Scientist: The target is a response regulatory domain-containing protein from Bradyrhizobium, possibly just one domain of it, with this sequence: MRNELLVIEDADVHLSILRKIAAQAGFNTTGVTSVDAAYDVLQNRHFDCVTLDLSLGERSGTEVLDRLALLKFRGPVLIISASEEDALSASVRIGNFLDLNVYPPFAKPIDLTLLRQTLKQIAQGTDRQRLVRAAGW

The starting design is a 69-residue minibinder: PPSRAARAANALFDLAMAEDDPDEARRLVERYFAEFEKAVDEDPGLTDELWDKFVALPRRHGLPDEYLN

The predicted pose of the binder on its target:
């Protein structure tokens, strides 16, 4: 069994490290570098978790929050950004208002220990929920 | 023993930390990242150590956080 992570990040350096950390935490990773690419893969594929960089060139990653809400995405959303604290906090509040499962955000440079731990806990939670359903309760 | 890529990354780190020319420093940082990717693929246990070194390079040269955005 493998958990599926969508990484939405336009910087090659951050995409690379996110892929490596996610693999270490037990995720298969799909990486996209634009809002439009994110829309395409979200429409066509299942993901257990999303990491979202708010800075996607000239588009704001907050547009992806609206699409996740429209799709009724229920998995964890991990917001990552170099954005100012106020803008990052506003994005978390918007995500919560949209009934998204938004985790406490990650500032850049990314704390790899915290990110790895967070993803491992998410993967463990998914495994536990699957085992409960398989037991027929 | 450290892989060829891990040794190359450490040498490039030392060169980049000593470099005074910002254009050459940028080139050394790019080469560091390429070796970092290889080294971590070969030994994921090096991830945190080599990433910490990578993050320090822009700060050494007074670059904005463009490599970290």
């Amino acid at each position: 069994m493998r958990n599926e992570l969508l990484v939405i990040e336009d910087a090659d350096v951050h995409l690379s490290i996110l892929r490596k950390i996610a693999a270490q935490a037990g995720f298969n990773t799909t990486g996209v570098t634009s809002v439009d690419a994110a829309y395409d893969v979200l429409q066509n594929r299942h993901f257990d978790c999303v990491t979202l960089d708010l800075s996607l060139g000239e588009r704001s990653g907050t547009e992806v929050l609206d699409r996740l809400a429209l799709l009724k995405f229920r998995g964890p959303v991990l917001i990552i950004s170099a954005s100012e604290e106020d803008a990052l906090s506003a994005s978390v509040r918007i995500g919560n208002f949209l009934d998204l499962n938004v985790y406490p955000p990650f500032a850049k440079p990314i704390d790899l220990t915290l990110l790895r731990q967070t993803l491992k806990q998410i993967a463990q939670g998914t495994d536990r929920q699957r085992l409960v359903r398989a037991a027929g309760w | 023993p450290p892989s060829r890529a891990a040794r190359a990354a450490n040498a490039l780190f030392d060169l980049a930390m000593a470099e005074d020319d910002p254009d050459e420093a940028r080139r050394l940082v790019e080469r560091y990242f390429a070796e970092f990717e290889k080294a971590v693929d070969e030994d994921p246990g090096l991830t945190d150590e080599l990433w910490d070194k990578f993050v320090a390079l822009p700060r050494r040269h007074g670059l904005p956080d463009e490599y970290l955005n």

What does the site look like?

Colleague: The target's helices offer hydrophobic Val13, Ile17 and Leu112, polar His14, Ser16 and Gln24, and positively charged Lys20 and Arg116. Lys108 and Pro109 lie in a loop. All structures and outcomes here are computed, with none measured experimentally.

Scientist: Each trial alters the binder's template, meaning the best design so far. What does V55E do? Val55, in helix 3, rests against the target's Pro109.

Colleague: It ranks far worse, with no reliable binding mode predicted. A carboxylate probably suits that nonpolar ring poorly.

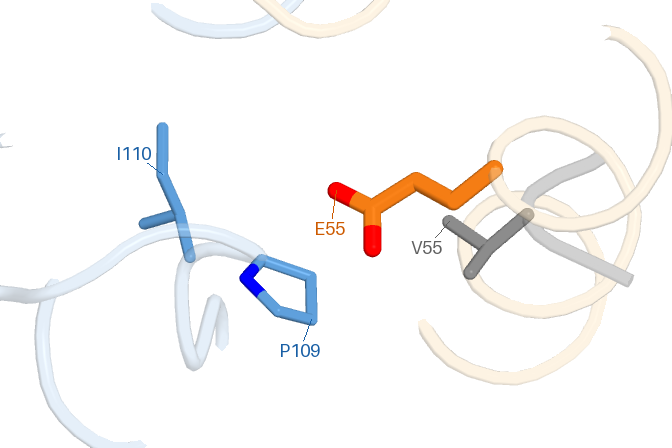
V55E near Pro109 and Ile110, with the old side chain gray, the new one orange and target residues blue. Each close-up shows one of several predicted models, with close polar atoms joined by dashes; the description keeps to bonds found in a majority of the models.

Scientist: What about A18S in helix 1 with D65E in helix 4? Neither original residue consistently touches the target.

Colleague: The pair ranks better and becomes the template. The new residues make no lasting contact either, so the contacts don't explain the gain.

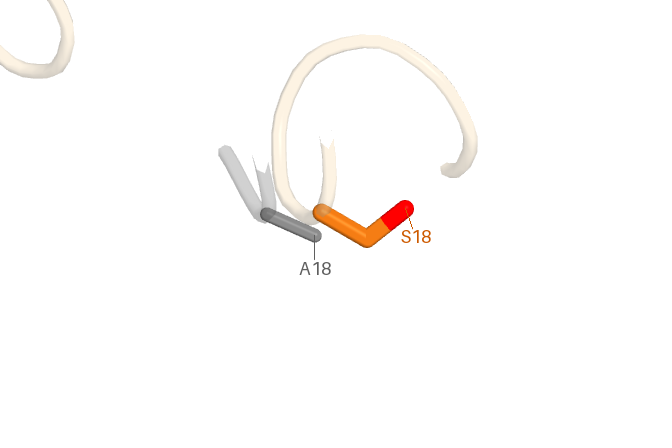
A18S, with no target residue close enough to draw.

Scientist: Next come E37Y and E66Y. Glu37, in helix 2, hydrogen-bonds to the target's Ser16 and Lys20 and lies against that lysine, while Glu66 has no regular partner.

Colleague: Predicted affinity is much lower, and the binder's placement becomes uncertain. Losing an acid beside Lys20 may matter, though either substitution could be responsible.

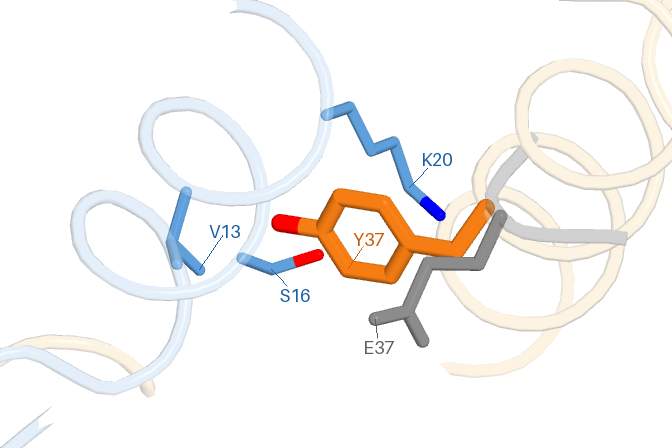
E37Y overlaid on the template's pose, with Val13, Ser16 and Lys20.

Scientist: And V55E on this template, where Val55 has no consistent target contact?

Colleague: Again it ranks far lower, without a credible pose. Lost contacts can't explain that, but the position may be too enclosed for a charge.

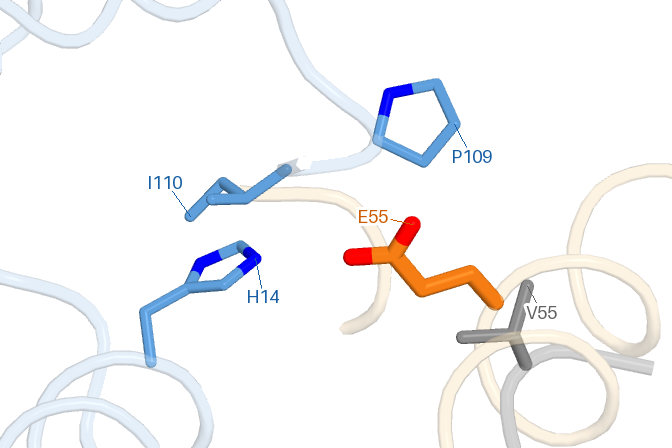
V55E near His14, Pro109 and Ile110.

Scientist: In helix 2, Phe36 touches the target's Ile17 and Val40 its Lys20. How do F36Y and V40W fare?

Colleague: They are predicted to destabilize the complex greatly, and no dependable arrangement emerges. Both add bulk, so crowding is plausible.

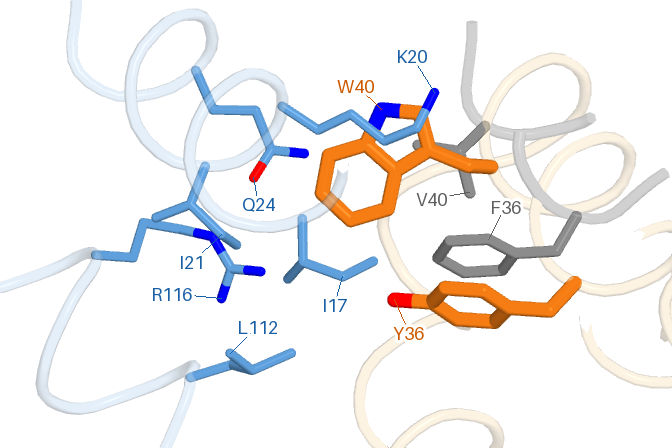
F36Y and V40W, with target residues including Ile17, Lys20 and Gln24.

Scientist: Take D48W with Y67Q. Asp48, in helix 3, forms a salt bridge with the target's Arg116, and Tyr67, in helix 4, grazes its Val13 and His14.

Colleague: That ranks far worse, with the docking unresolved. Tryptophan cannot make the salt bridge, a likely cost, although Y67Q may contribute.

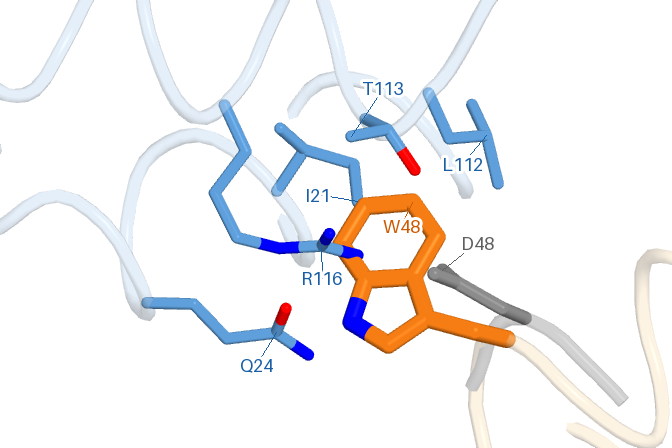
D48W overlaid on the template's pose, near Leu112, Thr113 and Arg116.

Scientist: What of F33L and L68N? Phe33, in helix 2, covers the target's Val13 and Ser16, and Leu68, in helix 4, makes a backbone hydrogen bond with its His14.

Colleague: They are predicted to weaken binding sharply, leaving no trustworthy pose. Both reduce hydrophobic surface, which may be the trouble.

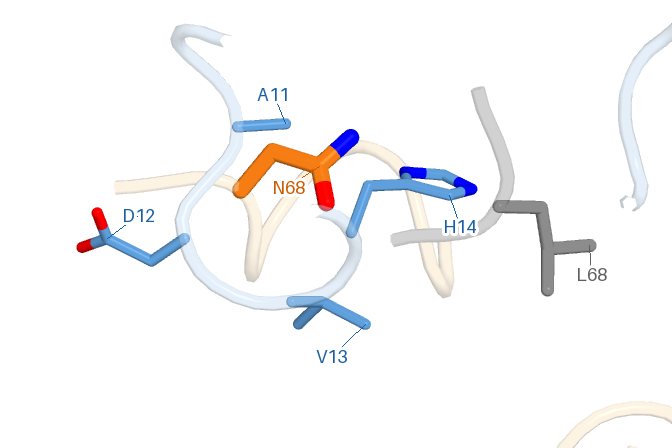
L68N overlaid on the template's pose, near Val13 and His14.

Scientist: Suppose V40K comes with H61F. Val40 leans on the target's Lys20, while His61, in helix 3, has no steady partner.

Colleague: The design ranks much lower and cannot be placed reliably. Lys40 might repel the target's Lys20, but its effect isn't separated from that of H61F.

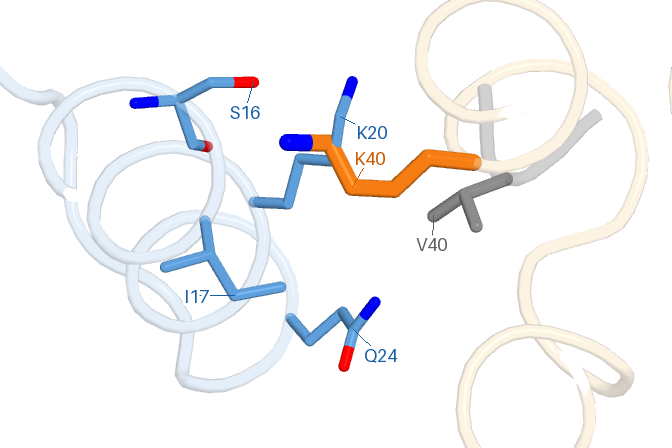
V40K overlaid on the template's pose, near Ile17, Lys20 and Gln24.

Scientist: Now P58L in helix 3 and P64Y in helix 4. Neither proline keeps contact with the target.

Colleague: Predicted affinity is higher, and both enter the template. Leu58 stays off the interface, while Tyr64 brushes the target's Lys108 and Pro109. The binder's Leu68 now packs against Val13 and His14, and its backbone hydrogen bond moves from His14 to Lys108. Replacing the prolines may let these helices settle more closely, though neither substitution can claim the credit alone.

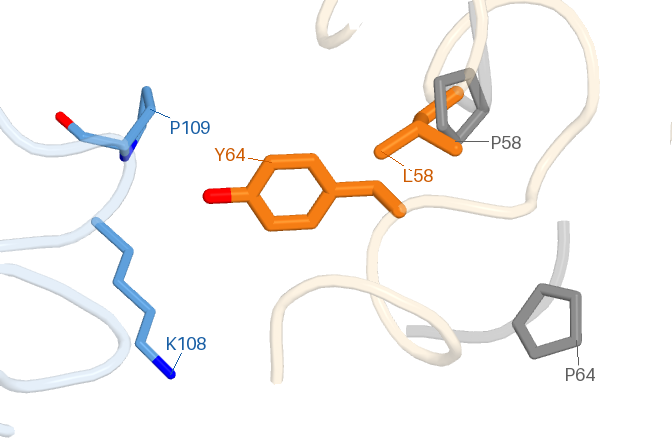
P58L and P64Y near Lys108 and Pro109, with the old binder overlaid on the new pose.

Scientist: The binder's terminal Asn69 skims the target's Asp10, Ala82 and Lys108. What does N69E change?

Colleague: It ranks about the same, so the template keeps asparagine. Glu69 only brushes the target's Glu9, Asp10, Ala11, Ser55 and Lys108, perhaps too lightly to matter.

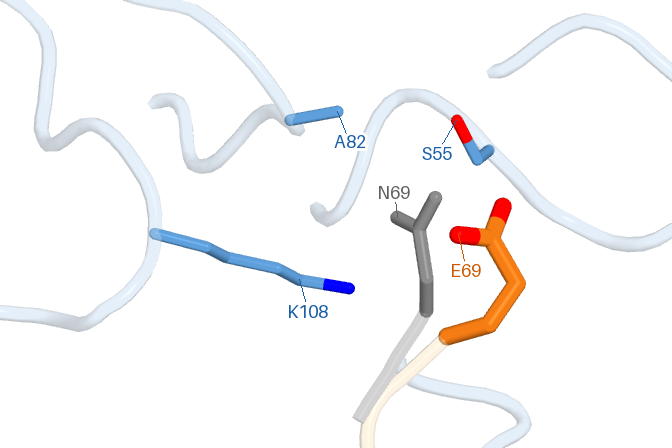
N69E near the target's Ser55, Ala82 and Lys108.

Scientist: How about F36I with L68N? Phe36 now lies against the target's Lys20, and Leu68 has its contacts with Val13, His14 and Lys108.

Colleague: This ranks worse. Ile36 loses steady contact. Asn68 hydrogen-bonds to His14 and keeps the backbone bond to Lys108, packing against both but leaving Val13. The extra polar contact apparently fails to repay the lost hydrophobic packing.

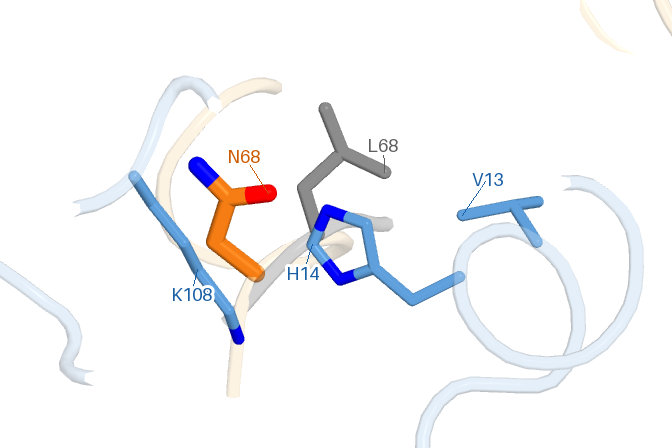
L68N with Val13, His14 and Lys108.

Scientist: And Y67N with L68V? Tyr67 lightly meets the target's Ala11, Val13 and His14, next to Leu68 on that same patch.

Colleague: Predicted affinity is far lower, with no convincing pose. Shrinking both neighbors may leave the patch poorly covered.

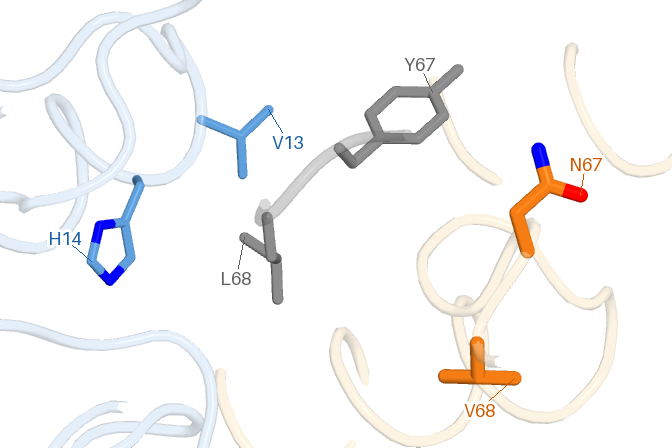
Y67N and L68V overlaid on the template's pose, near Val13 and His14.

Scientist: Consider T47L and Y67V. Thr47, in helix 3, hydrogen-bonds to the target's Gln24, and Tyr67 has those same light contacts.

Colleague: They are predicted to weaken binding. Leu47 meets Ile17 and Lys20, Val67 meets Val13, and the binder's Pro44 swaps packing on Gln24 for a backbone hydrogen bond. The new packing seems not to make up for losing the hydroxyl, the aromatic ring or both.

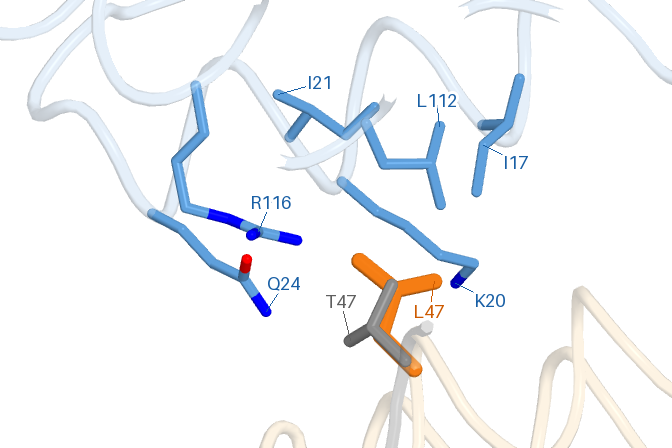
T47L, with target residues including Ile17, Lys20 and Gln24.

Scientist: What happens with P44E and W51M in helix 3? Pro44 sits against the target's Gln24, and Trp51 spans its Val13, Ile17 and Leu112.

Colleague: The pair ranks far lower. Glu44 still touches Gln24, but Met51 holds only Ile17 and Leu112. The binder's Leu68 also leaves Val13, and its Phe36 leaves Lys20. Thinner hydrophobic packing is a likely cause.

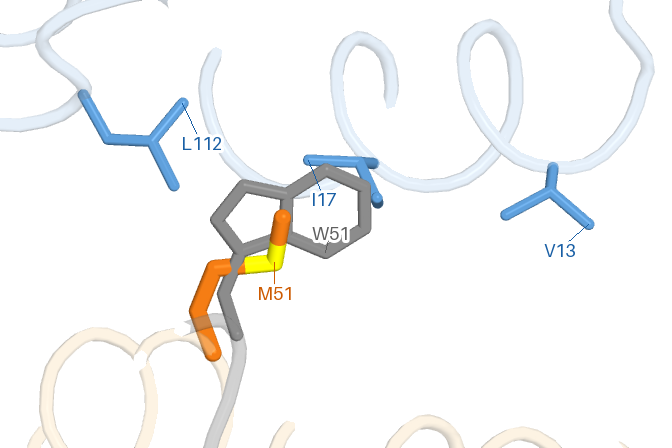
W51M with Val13, Ile17 and Leu112.

Scientist: What about D48W alone? Asp48 now touches the target's Leu112 as well as pairing with Arg116.

Colleague: By itself it is predicted to destabilize the complex severely. Trp48 finds no lasting partner, and the binder's Leu68 loses its backbone bond to Lys108. This suggests the position needs a small acid opposite the arginine.

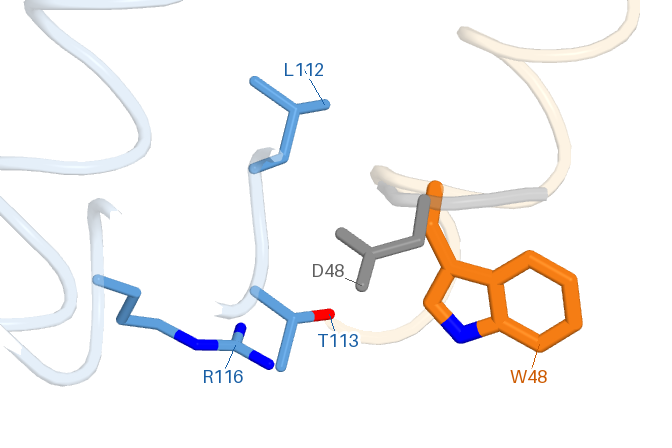
D48W near Leu112, Thr113 and Arg116.

Scientist: Then E37K with F54S? Glu37 hydrogen-bonds to the target's Ser16 and lies along Lys20, and Phe54, in helix 3, contacts its Val13.

Colleague: It ranks far worse, and no pose can be trusted. A positive charge beside Lys20 and the loss of a ring at Val13 could each do harm.

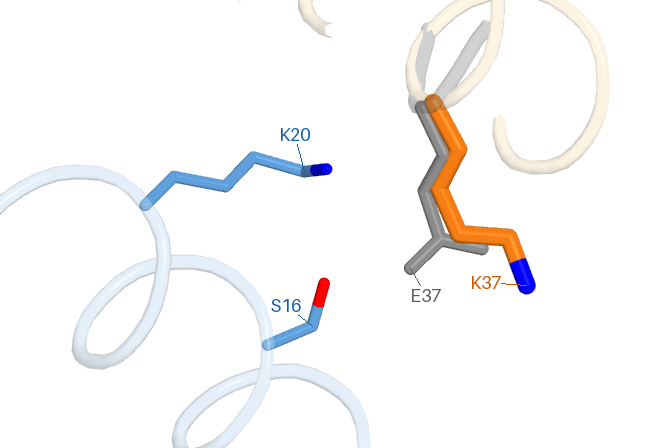
E37K overlaid on the template's pose, with Ser16 and Lys20.

Scientist: How do D48Y and Y64S compare? Asp48 has its Leu112 contact and Arg116 salt bridge, and Tyr64 grazes the target's Lys108 and Pro109.

Colleague: Predicted affinity is much lower. Tyr48 packs against Ile21 and Leu112 and hydrogen-bonds to Arg116, while Ser64 loses touch and the binder's Leu68 leaves Val13. A neutral hydrogen bond probably cannot replace the charge pair, consistent with D48W, though Y64S may share the blame.

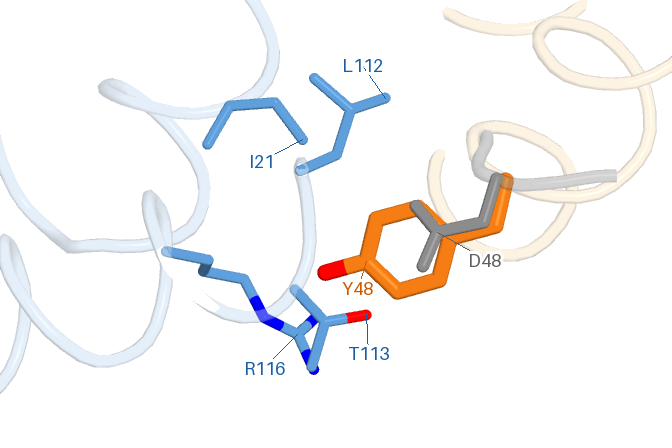
D48Y with Ile21, Leu112, Thr113 and Arg116.

Scientist: And W51M alone, where Trp51 bridges the target's Val13, Ile17 and Leu112?

Colleague: It ranks far lower. Met51 touches Ile17, Leu112 and Arg116 but not Val13, and the binder shifts. Its Phe33 moves from Val13 to Ile17, and its Thr47 loses the hydrogen bond to Gln24. The broad, rigid indole seems to hold the interface in register as flexible methionine cannot.

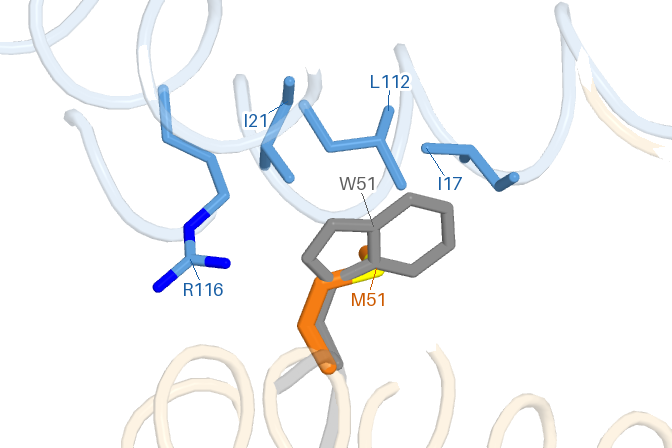
W51M near Ile17, Ile21, Leu112 and Arg116, with the old binder overlaid on the new pose.

Scientist: What does L68I do? Leu68 packs against the target's Val13 and His14, with a backbone hydrogen bond to Lys108.

Colleague: It is predicted to strengthen binding and is carried forward. Ile68 keeps His14 and the backbone bond, trading Val13 for packing against Lys108. Its different branching may fit better there while preserving leucine's size and hydrophobicity.

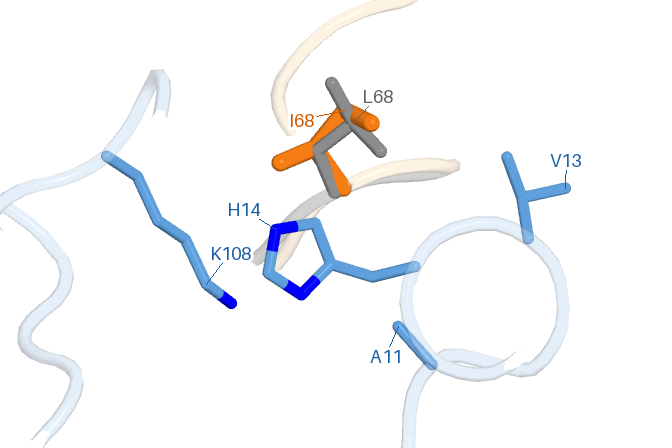
L68I with Ala11, Val13, His14 and Lys108.

Scientist: Which design comes out best overall?

Colleague: The one combining A18S, P58L, P64Y, D65E and L68I. It ranks far better than the start and has a confidently predicted interface: PPSRAARAANALFDLAMSEDDPDEARRLVERYFAEFEKAVDEDPGLTDELWDKFVALLRRHGLYEEYIN

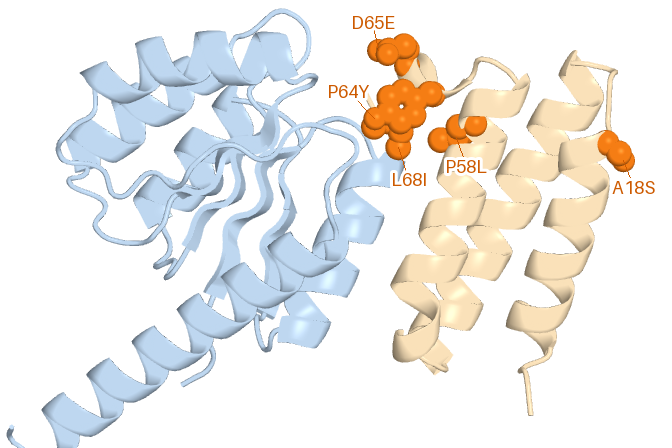
The final complex, target pale blue and binder pale orange, with side chains that differ from the start as orange spheres.

Scientist: So what does this target want from a binder?

Colleague: The predictions favor a hydrophobic center, with the binder's Trp51 across Val13, Ile17 and Leu112, and its Phe33 and Phe54 on Val13. Around that they favor acids facing the target's positive charges: Asp48 at Arg116, and Glu37 and Asp41 at Lys20, where the binder's Phe36 and Val40 also pack. Its Pro44 and Thr47 meet Gln24, and isoleucine at 68 suits His14 and Lys108. Replacing the prolines at 58 and 64 together also helps.

The clearest things to avoid are glutamate at 55, tryptophan at 48 and methionine at 51. Paired substitutions warn, less certainly, against positive charge or extra bulk facing Lys20, and against shrinking the binder's hydrophobic side chains around Val13.